The target is a DUF3284 domain-containing protein from Dubosiella newyorkensis.

Target sequence: MKTTIKLHMRAQELFKIMKDSLIQEVENANLKHFDPKQIGKGFSYTKKSKNRNVQVRIDAWKENQEYKATFTSGKDAIQITYLIREIDAQTIEVTYIHDVLNAPKLTQRWMEKKALKQAERMLKAVESSAIQR

Starting binder sequence: QSYIDSYEREPLEYAILNVILKKAGKDPEKSATLKRIIEEEEGKEKADAILAEVQELLKKGDDAALKKVVRKLSDSVRSRLVSNYLDEQEKKNQ

Structure prediction before any mutation:
Amino acid sequence: MKTTIKLHMRAQELFKIMKDSLIQEVENANLKHFDPKQIGKGFSYTKKSKNRNVQVRIDAWKENQEYKATFTSGKDAIQITYLIREIDAQTIEVTYIHDVLNAPKLTQRWMEKKALKQAERMLKAVESSAIQR
Amino acid sequence: QSYIDSYEREPLEYAILNVILKKAGKDPEKSATLKRIIEEEEGKEKADAILAEVQELLKKGDDAALKKVVRKLSDSVRSRLVSNYLDEQEKKNQ
């Protein structure tokens, strides 16, 4: 399931925020010998959340254009995608895609709708913070 | 349920948490919100310690150390902080 929104910011601004947030998350997951240059397609790490391990694998990493990752814990799996398209010098279009992989179709759709709303709220909050910088 | 939480998969969570901590060190209202949420989830001693650390690190301008404070927050505290921040941002945009 997908949603598309417009943000008043540049593609490199959003992608840098995402990259820096990911670097911080990986560092907080206690990875030894982590080098930020390792981030890209095929990079994976495990984080702890609510007494469970969540494995993260980056499926696509295209600077200023695309971030795609799969999150796995036991039988639960989701894939998220951020697609960034420049509309003009100060405006981007972001498409967020959320795929719940291992749930009944009605539960999957409800979870995906909830996740789309959350992603829109996060992206809008980031836009607001970038403007206030 | 054994469902991967929306916050566990958000690539922007730490960016938002960093903004929350910076604002809490500068704005008394944001300080009170941070303290209240930590106190409710983890107790008064933890809340006082985290707020003092945030304020000290901001005075020093030590942004790298401030980012490390985020990992001292429990999952429930981080989730509540982000949810509260998103609610506040939506009110500002109305």

Nothing here is measured: all structures and outcomes are computed predictions.

Problem. The first parent, or best design so far, is the starting binder. Its Leu12 rests against target Met18, Met122, Leu123 and Val126, while Asn18 hydrogen-bonds to target Gln24 and Asp75 to the target's Lys50 backbone. Is Leu12→Met with Asn18→Asp and Asp75→Glu an upgrade?

Solution. No, a predicted sidegrade, so the parent stays. Met12 keeps leucine's hydrophobic contacts, and Glu75's added bond to target Ser49 may offset the one lost at Asp18.

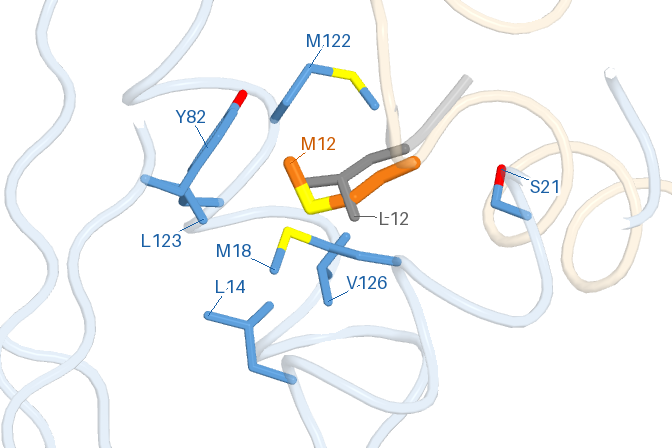
Leu12→Met among target Met18, Met122, Leu123 and Val126, with old side chains gray, new ones orange and target residues blue. Each close-up shows one of several predicted models, with close polar atoms joined by dashes; the text counts only contacts that most of the models share.

Problem. Binder Ile4, in the N-terminal loop, lies on target Phe71, Thr72, Ser73, Asp76 and Ile78. Val19 grazes target Ser129, and Leu86 meets target Arg121 and Met122. Characterise the effect of Ile4→His, Val19→Asn and Leu86→Trp.

Solution. Strongly unfavourable: predicted binding suffers. His4 leaves its patch for target Met111, a loss that may outweigh Asn19's new bond to Ser129. Trp86 trades Arg121 for target Gln118.

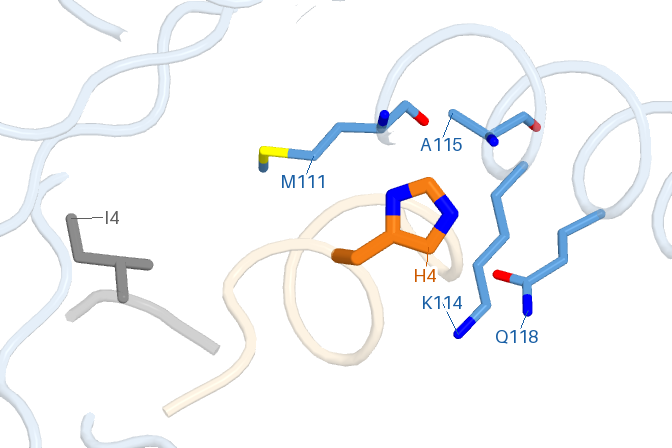
Ile4→His near target Met111 and Ala115, with the old binder overlaid on the new pose.

Problem. Binder Lys23 hydrogen-bonds to target Gln132, Gln89 brushes target Ala125 and Ser128, and Glu90 salt-bridges target Arg121. Would a candidate with Lys23→Gly, Gln89→Phe and Glu90→Asn bind less well than the parent?

Solution. No, about as well in the model. Phe89 covers target Lys124, Ala125 and Ser128, perhaps compensating for both lost polar links.

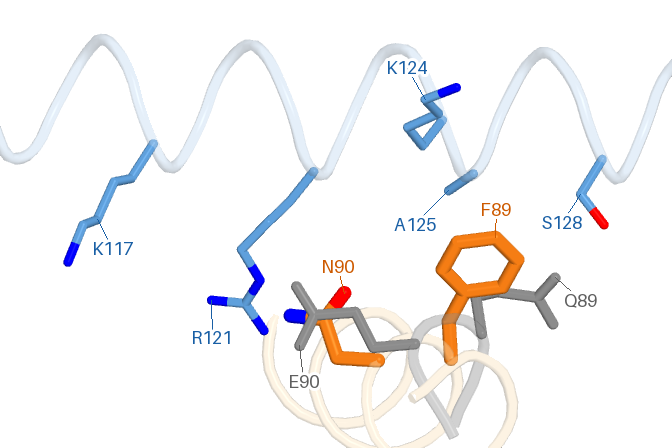
Gln89→Phe and Glu90→Asn beside target Arg121, Lys124, Ala125 and Ser128.

Problem. In the binder's last helix, Tyr85 touches target Ala125 and bonds to Ser129, while Glu90 pairs with target Arg121. Do Tyr85→Leu and Glu90→Tyr damage the interface?

Solution. No, predicted binding holds. Both replacements only skim the target, suggesting that the original contacts are dispensable.

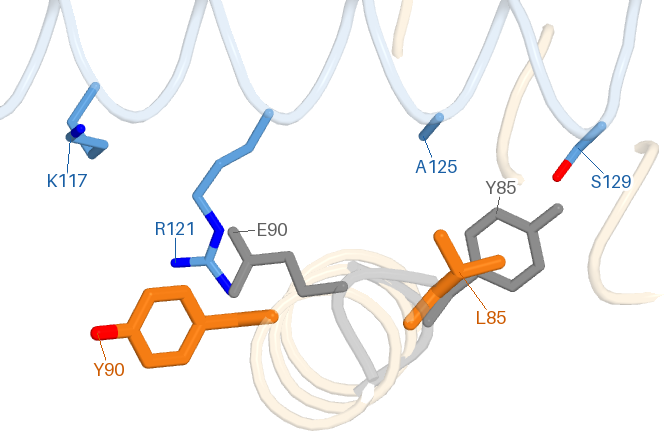
Tyr85→Leu and Glu90→Tyr near target Arg121, Ala125 and Ser129.

Problem. Binder Glu8 bonds to target Lys47 and Ser49, Pro11 nestles against target Tyr67 and Tyr82, and Tyr14 lies along target Ser21, Gln24 and Glu25. Is the interaction likely to be reinforced by Glu8→Gln, Pro11→Asn and Tyr14→Arg?

Solution. No, it is predicted to be badly undermined. The binder shifts, Gln8 moves to target Ala115, and Asn11 loses Tyr67. Arg14 salt-bridges Glu25, apparently too little to replace the two rings.

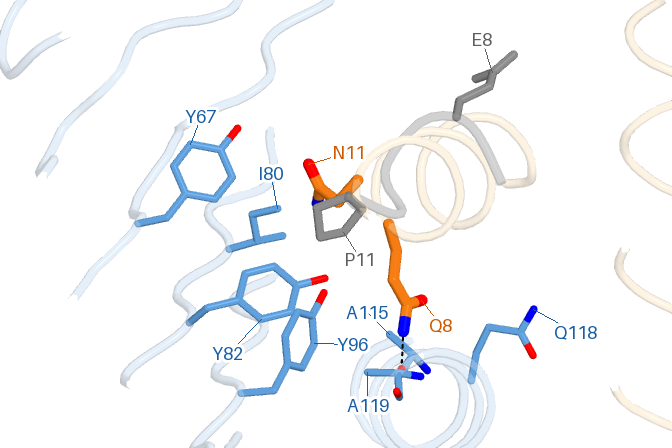
Glu8→Gln and Pro11→Asn near target Tyr67, Tyr82 and Ala115, with the old binder overlaid on the new pose.

Problem. Binder Glu8 and Tyr14 start from those same contacts, and Asp87 salt-bridges target Arg121. Is binding gained or reduced with Glu8→Asn, Tyr14→Val and Asp87→Val?

Solution. Reduced, the model says. Asn8 makes only glancing contact, Val14 loses target Glu25, and Val87 loses the bridge. The pose moves again, hinting that Tyr14 helps seat the binder.

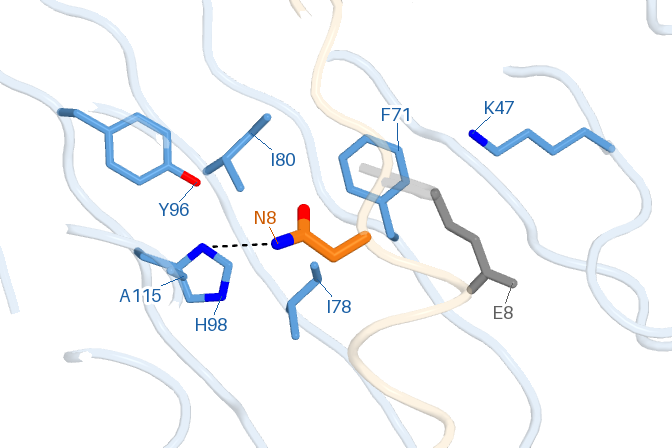
Glu8→Asn near target Lys47, Tyr96, His98 and Ala115.

Problem. Binder Tyr85, Leu86 and Glu90 together cover target Arg121, Met122, Ala125 and Ser129. Is Tyr85→Thr with Leu86→Asn and Glu90→Phe an upgrade?

Solution. No, a large predicted downgrade. All three largely let go of the target. Since positions 85 and 90 tolerate other substitutions, losing hydrophobic Leu86 is the likeliest cause.

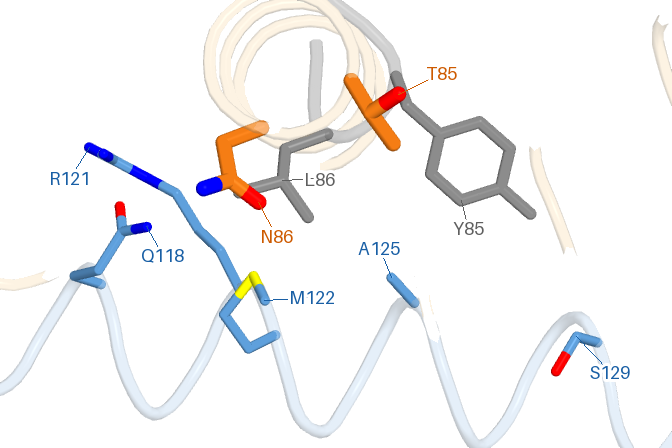
Leu86→Asn and Tyr85→Thr facing target Arg121, Met122 and Ala125.

Problem. Binder Glu10 bonds to target Tyr82 and touches Met122, while Ser83 just reaches target Arg121. How would you characterise the effect of Glu10→His and Ser83→Gln?

Solution. Favourable: predicted binding improves, and this candidate becomes the parent. His10 bonds to target Glu25 and Tyr67 and leans on Tyr67 and Phe71, so a polar ring seems to suit this acidic, aromatic site. Gln83 bonds to target Gln118 and may share the credit. Binder Glu8 releases target Lys47 and Ser49.

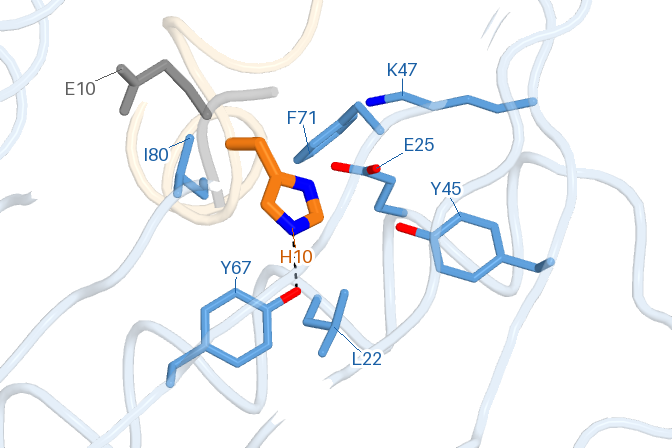
Glu10→His among target Glu25, Tyr67 and Phe71.

Problem. Binder Glu8 now touches target Gln118, Leu12 occupies the hydrophobic site by target Met18 and Leu123, and Asp75 grazes target Ser49 and Lys50. Would Glu8→Ala, Leu12→Lys and Asp75→Gln leave it binding less well?

Solution. Yes, far less well by prediction. Ala8 finds target Phe71 and Ile78, Gln75 bonds to Ser49, and Lys12 bonds to target Tyr82, but putting a charge among nonpolar residues probably costs more.

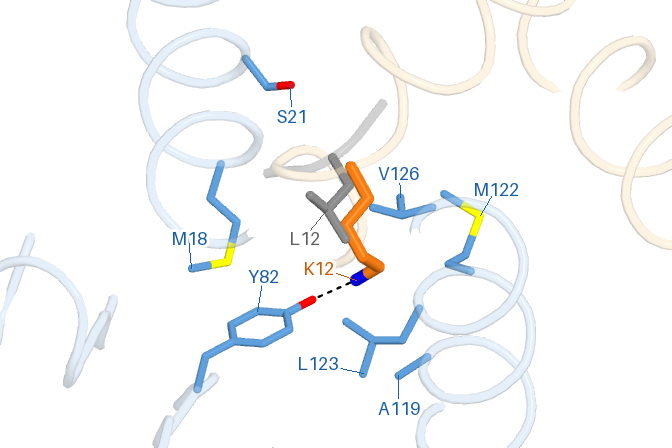
Leu12→Lys among target Met18, Tyr82, Met122 and Leu123.

Problem. Binder Ser2 brushes target Arg52, and Lys22 has no stable partner. Can you tell whether Ser2→Ile and Lys22→Arg damage the interface?

Solution. Predicted binding holds. Ile2 gains contact with target Asp76 and Arg22 remains unengaged, so both positions look peripheral.

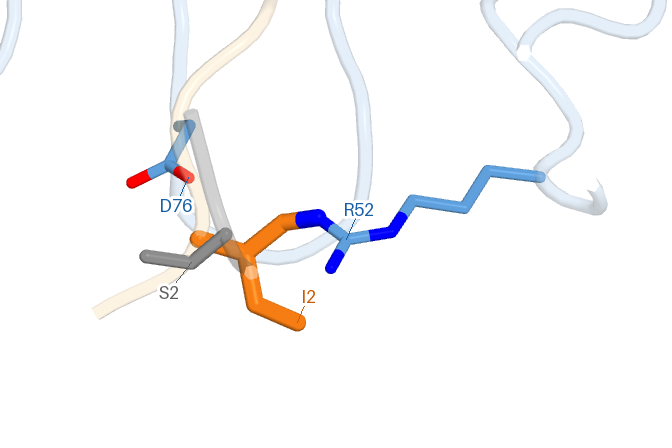
Ser2→Ile near target Arg52 and Asp76.

Problem. Binder Ser6 skims target Lys47, Ser49, Val54 and Phe71, Glu39 makes no lasting contact, and Gln89 grazes target Ser128. Are Ser6→Glu, Glu39→Gly and Gln89→Leu likely to reinforce the interaction?

Solution. Yes, the prediction improves, and all three pass into the new parent. The longer, acidic Glu6 salt-bridges target Arg52, bonds to Ser49 and lies across Val54 and Phe71, plausibly driving the gain. Leu89 settles on target Ala125, while Gly39 stays out of contact.

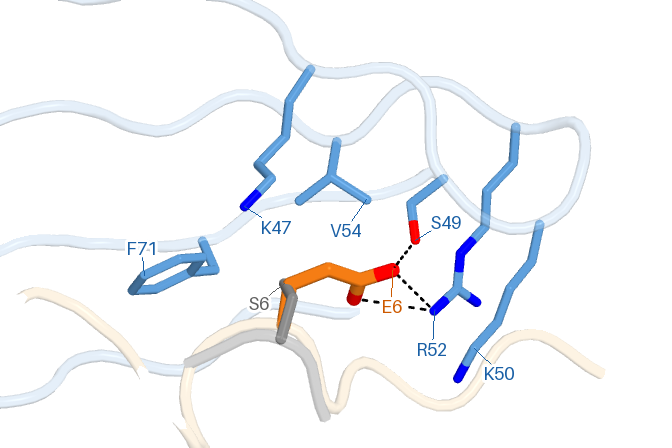
Ser6→Glu among target Ser49, Arg52, Val54 and Phe71.

Problem. Binder His10 engages target Glu25, Tyr67 and Phe71, and Pro11 fits against target Met18, Tyr67 and Tyr82. Is binding gained or reduced with His10→Tyr and Pro11→Ser?

Solution. Predicted binding is reduced, and the binder shifts. Tyr10 turns toward target Lys47 and Ser49, and Ser11 keeps only Tyr82. A larger ring beside a more flexible backbone may fit poorly.

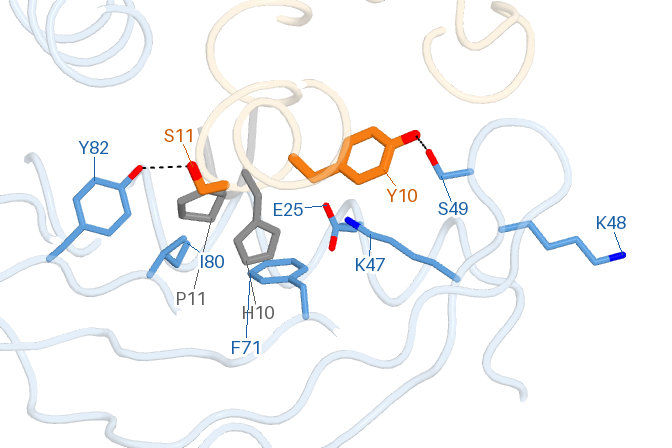
His10→Tyr and Pro11→Ser near target Glu25, Ser49 and Tyr82.

Problem. Binder Asp5 pairs with target Lys50, and Tyr7 contacts target Phe71, Ile78, Ile80, His98 and Ala115. Is Asp5→Glu with Tyr7→Val an upgrade?

Solution. No, more of a sidegrade in the model. Glu5 pairs with target Lys114 instead, and Val7 retains Phe71 and Ile78, which may be enough.

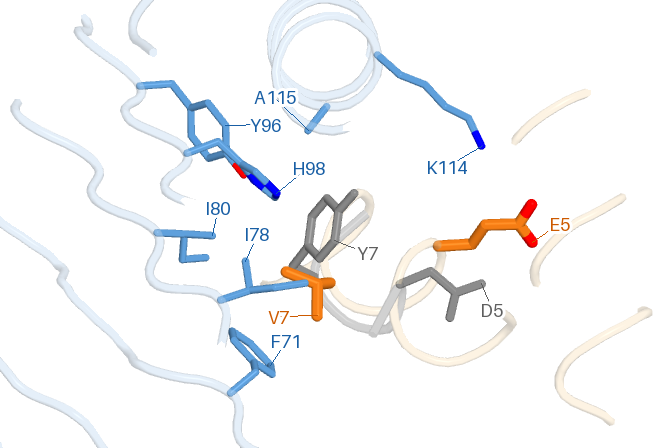
Tyr7→Val and Asp5→Glu near target Phe71, Ile78 and Lys114.

Problem. Binder Tyr3 touches target Met111 and makes a backbone bond to Arg52. Leu12 fills its hydrophobic site, and Glu90 pairs with target Arg121. Characterise the effect of Tyr3→Phe, Leu12→Asp and Glu90→Asp.

Solution. Very unfavourable: predicted binding suffers and the pose changes. Phe3 keeps Met111 but loses Arg52, and Asp90 keeps its bridge. Asp12 loses target Met18 and Leu123, again suggesting that this site rejects charge.

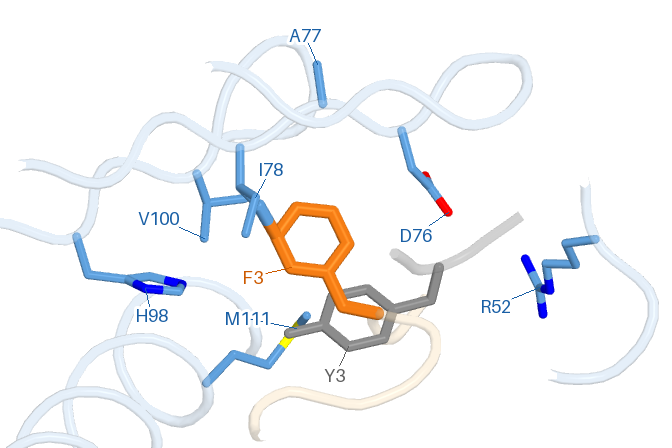
Tyr3→Phe near target Arg52, Asp76, Ala77 and Met111.

Problem. Binder Pro11 sits against target Met18, Tyr67 and Tyr82, and Ala15 makes a backbone bond to target Ser21. Would the Pro11→Gln, Ala15→Leu candidate bind less well?

Solution. Yes, much less well, according to the model. Gln11 bonds to Tyr67 but abandons Met18 and Tyr82, while Leu15 reaches target Ile17 and Val126 and loses Ser21. Compact residues may fit best where the binder's first helix begins.

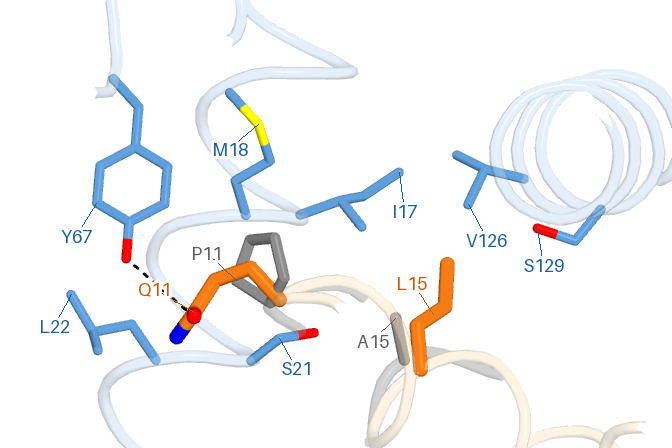
Pro11→Gln and Ala15→Leu near target Ile17, Ser21, Tyr67 and Val126.

Problem. Binder Ile16 covers target Met122, Ala125 and Val126, Leu86 meets target Arg121 and Met122, and Glu90 pairs with Arg121. Do Ile16→Met, Leu86→Pro and Glu90→Leu damage the interface?

Solution. Yes, predicted binding suffers. Met16 keeps only Met122, Leu90 hardly engages, and Pro86 loses contact, perhaps also distorting its helix.

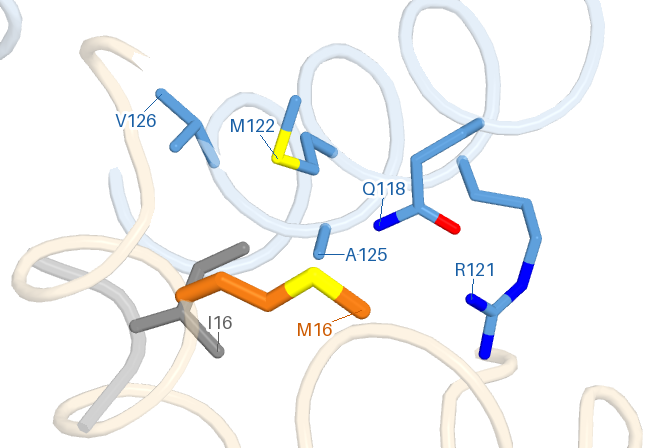
Ile16→Met beside target Met122, Ala125 and Val126.

Problem. Binder Ile4 lies on the target patch from Phe71 to Ile78, Glu13 sits near like-charged target Glu25, and Tyr14 runs from target Ser21 to Asn28. Is the interaction likely to be reinforced by Ile4→Leu, Glu13→Phe and Tyr14→Arg?

Solution. No, the model has it severely undermined. Phe13 removes the repulsion and Arg14 pairs with Glu25, but the binder shifts and Leu4 loses target Thr72, Ser73 and Asp76. Shape may matter more than charge here.

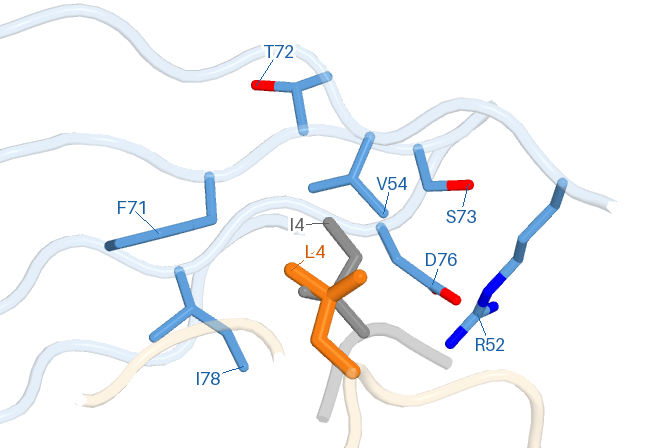
Ile4→Leu among target Val54, Phe71, Thr72 and Ile78.

Problem. Binder Tyr3 contacts target Arg52 and Met111, Glu8 brushes target Gln118 and Met122, and Ile16 covers target Met122, Ala125 and Val126. Is binding gained or reduced with Tyr3→Ile, Glu8→Tyr and Ile16→Trp?

Solution. Reduced, by prediction. Tyr8 adds target Ala115 and Trp16 adds Ser129, but Ile3 moves to target Asp76 and Ile78. Binder Ile4 slips off target Phe71, which may contribute.

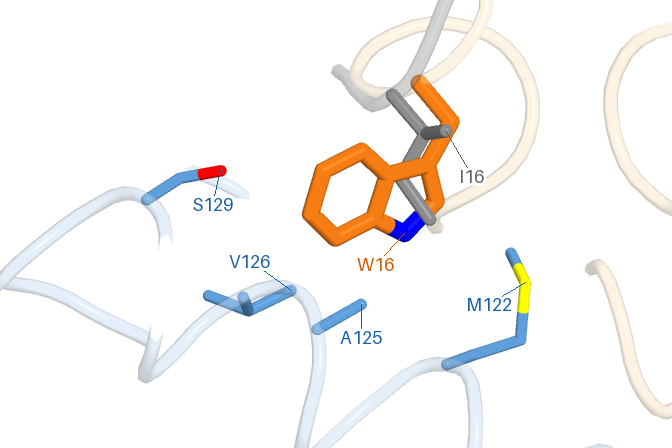
Ile16→Trp against target Met122, Ala125, Val126 and Ser129.

Problem. Binder Arg9 grazes target Gln118 and Met122, and Leu89 rests on target Ala125. Is Arg9→Phe with Leu89→Arg an upgrade?

Solution. No, a predicted sidegrade. Phe9 meets Met122, and Arg89 bonds to target Ser128 and the Lys124 backbone. The contacts do not explain why these additions bring no gain.

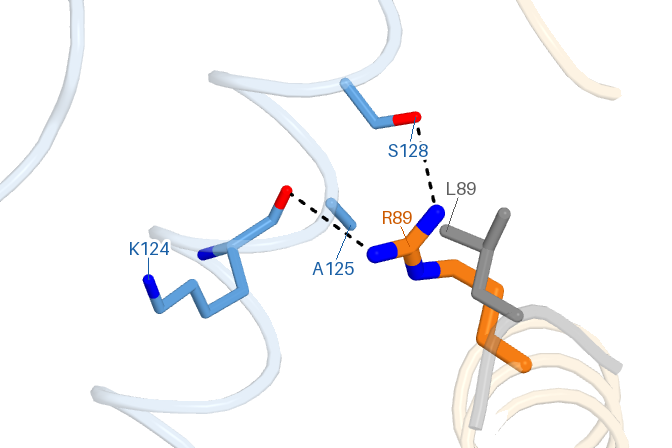
Leu89→Arg beside target Lys124, Ala125 and Ser128.

The best design carries Ser6→Glu, Glu10→His, Glu39→Gly, Ser83→Gln and Gln89→Leu, and its interface is confidently predicted.

Final binder sequence: QSYIDEYERHPLEYAILNVILKKAGKDPEKSATLKRIIGEEEGKEKADAILAEVQELLKKGDDAALKKVVRKLSDSVRSRLVQNYLDELEKKNQ

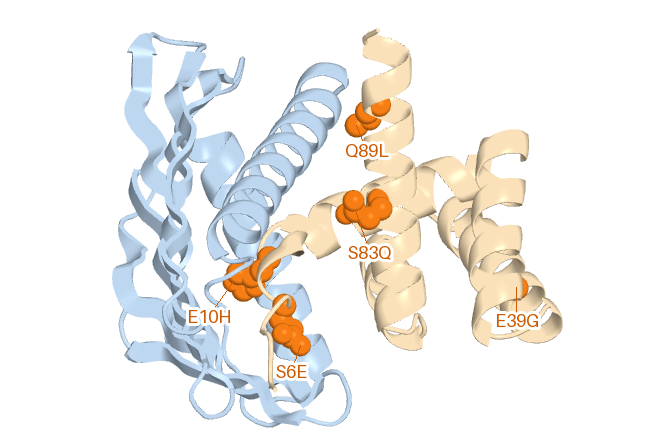
The final complex, with the target pale blue, the binder pale orange and side chains changed from the start as orange spheres.

Although no mutation is tested alone, the predictions favor a hydrophobic center: leucine or methionine at binder position 12, with Ile16 and Leu86, around target Met122. They favor keeping binder Ile4 on the target's Phe71 patch, Pro11 against target Tyr67 and Tyr82, a small residue at 15, and Tyr14 along target Gln24 and Glu25. The gains accompany binder His10, bonded to target Glu25 and Tyr67, and Glu6, paired with target Arg52. Binder positions 2, 5, 7, 9, 85, 89 and 90 appear more forgiving. The predictions disfavor charge at 12, polar replacements for Pro11, asparagine or proline at 86, and trading Tyr14 for a salt bridge.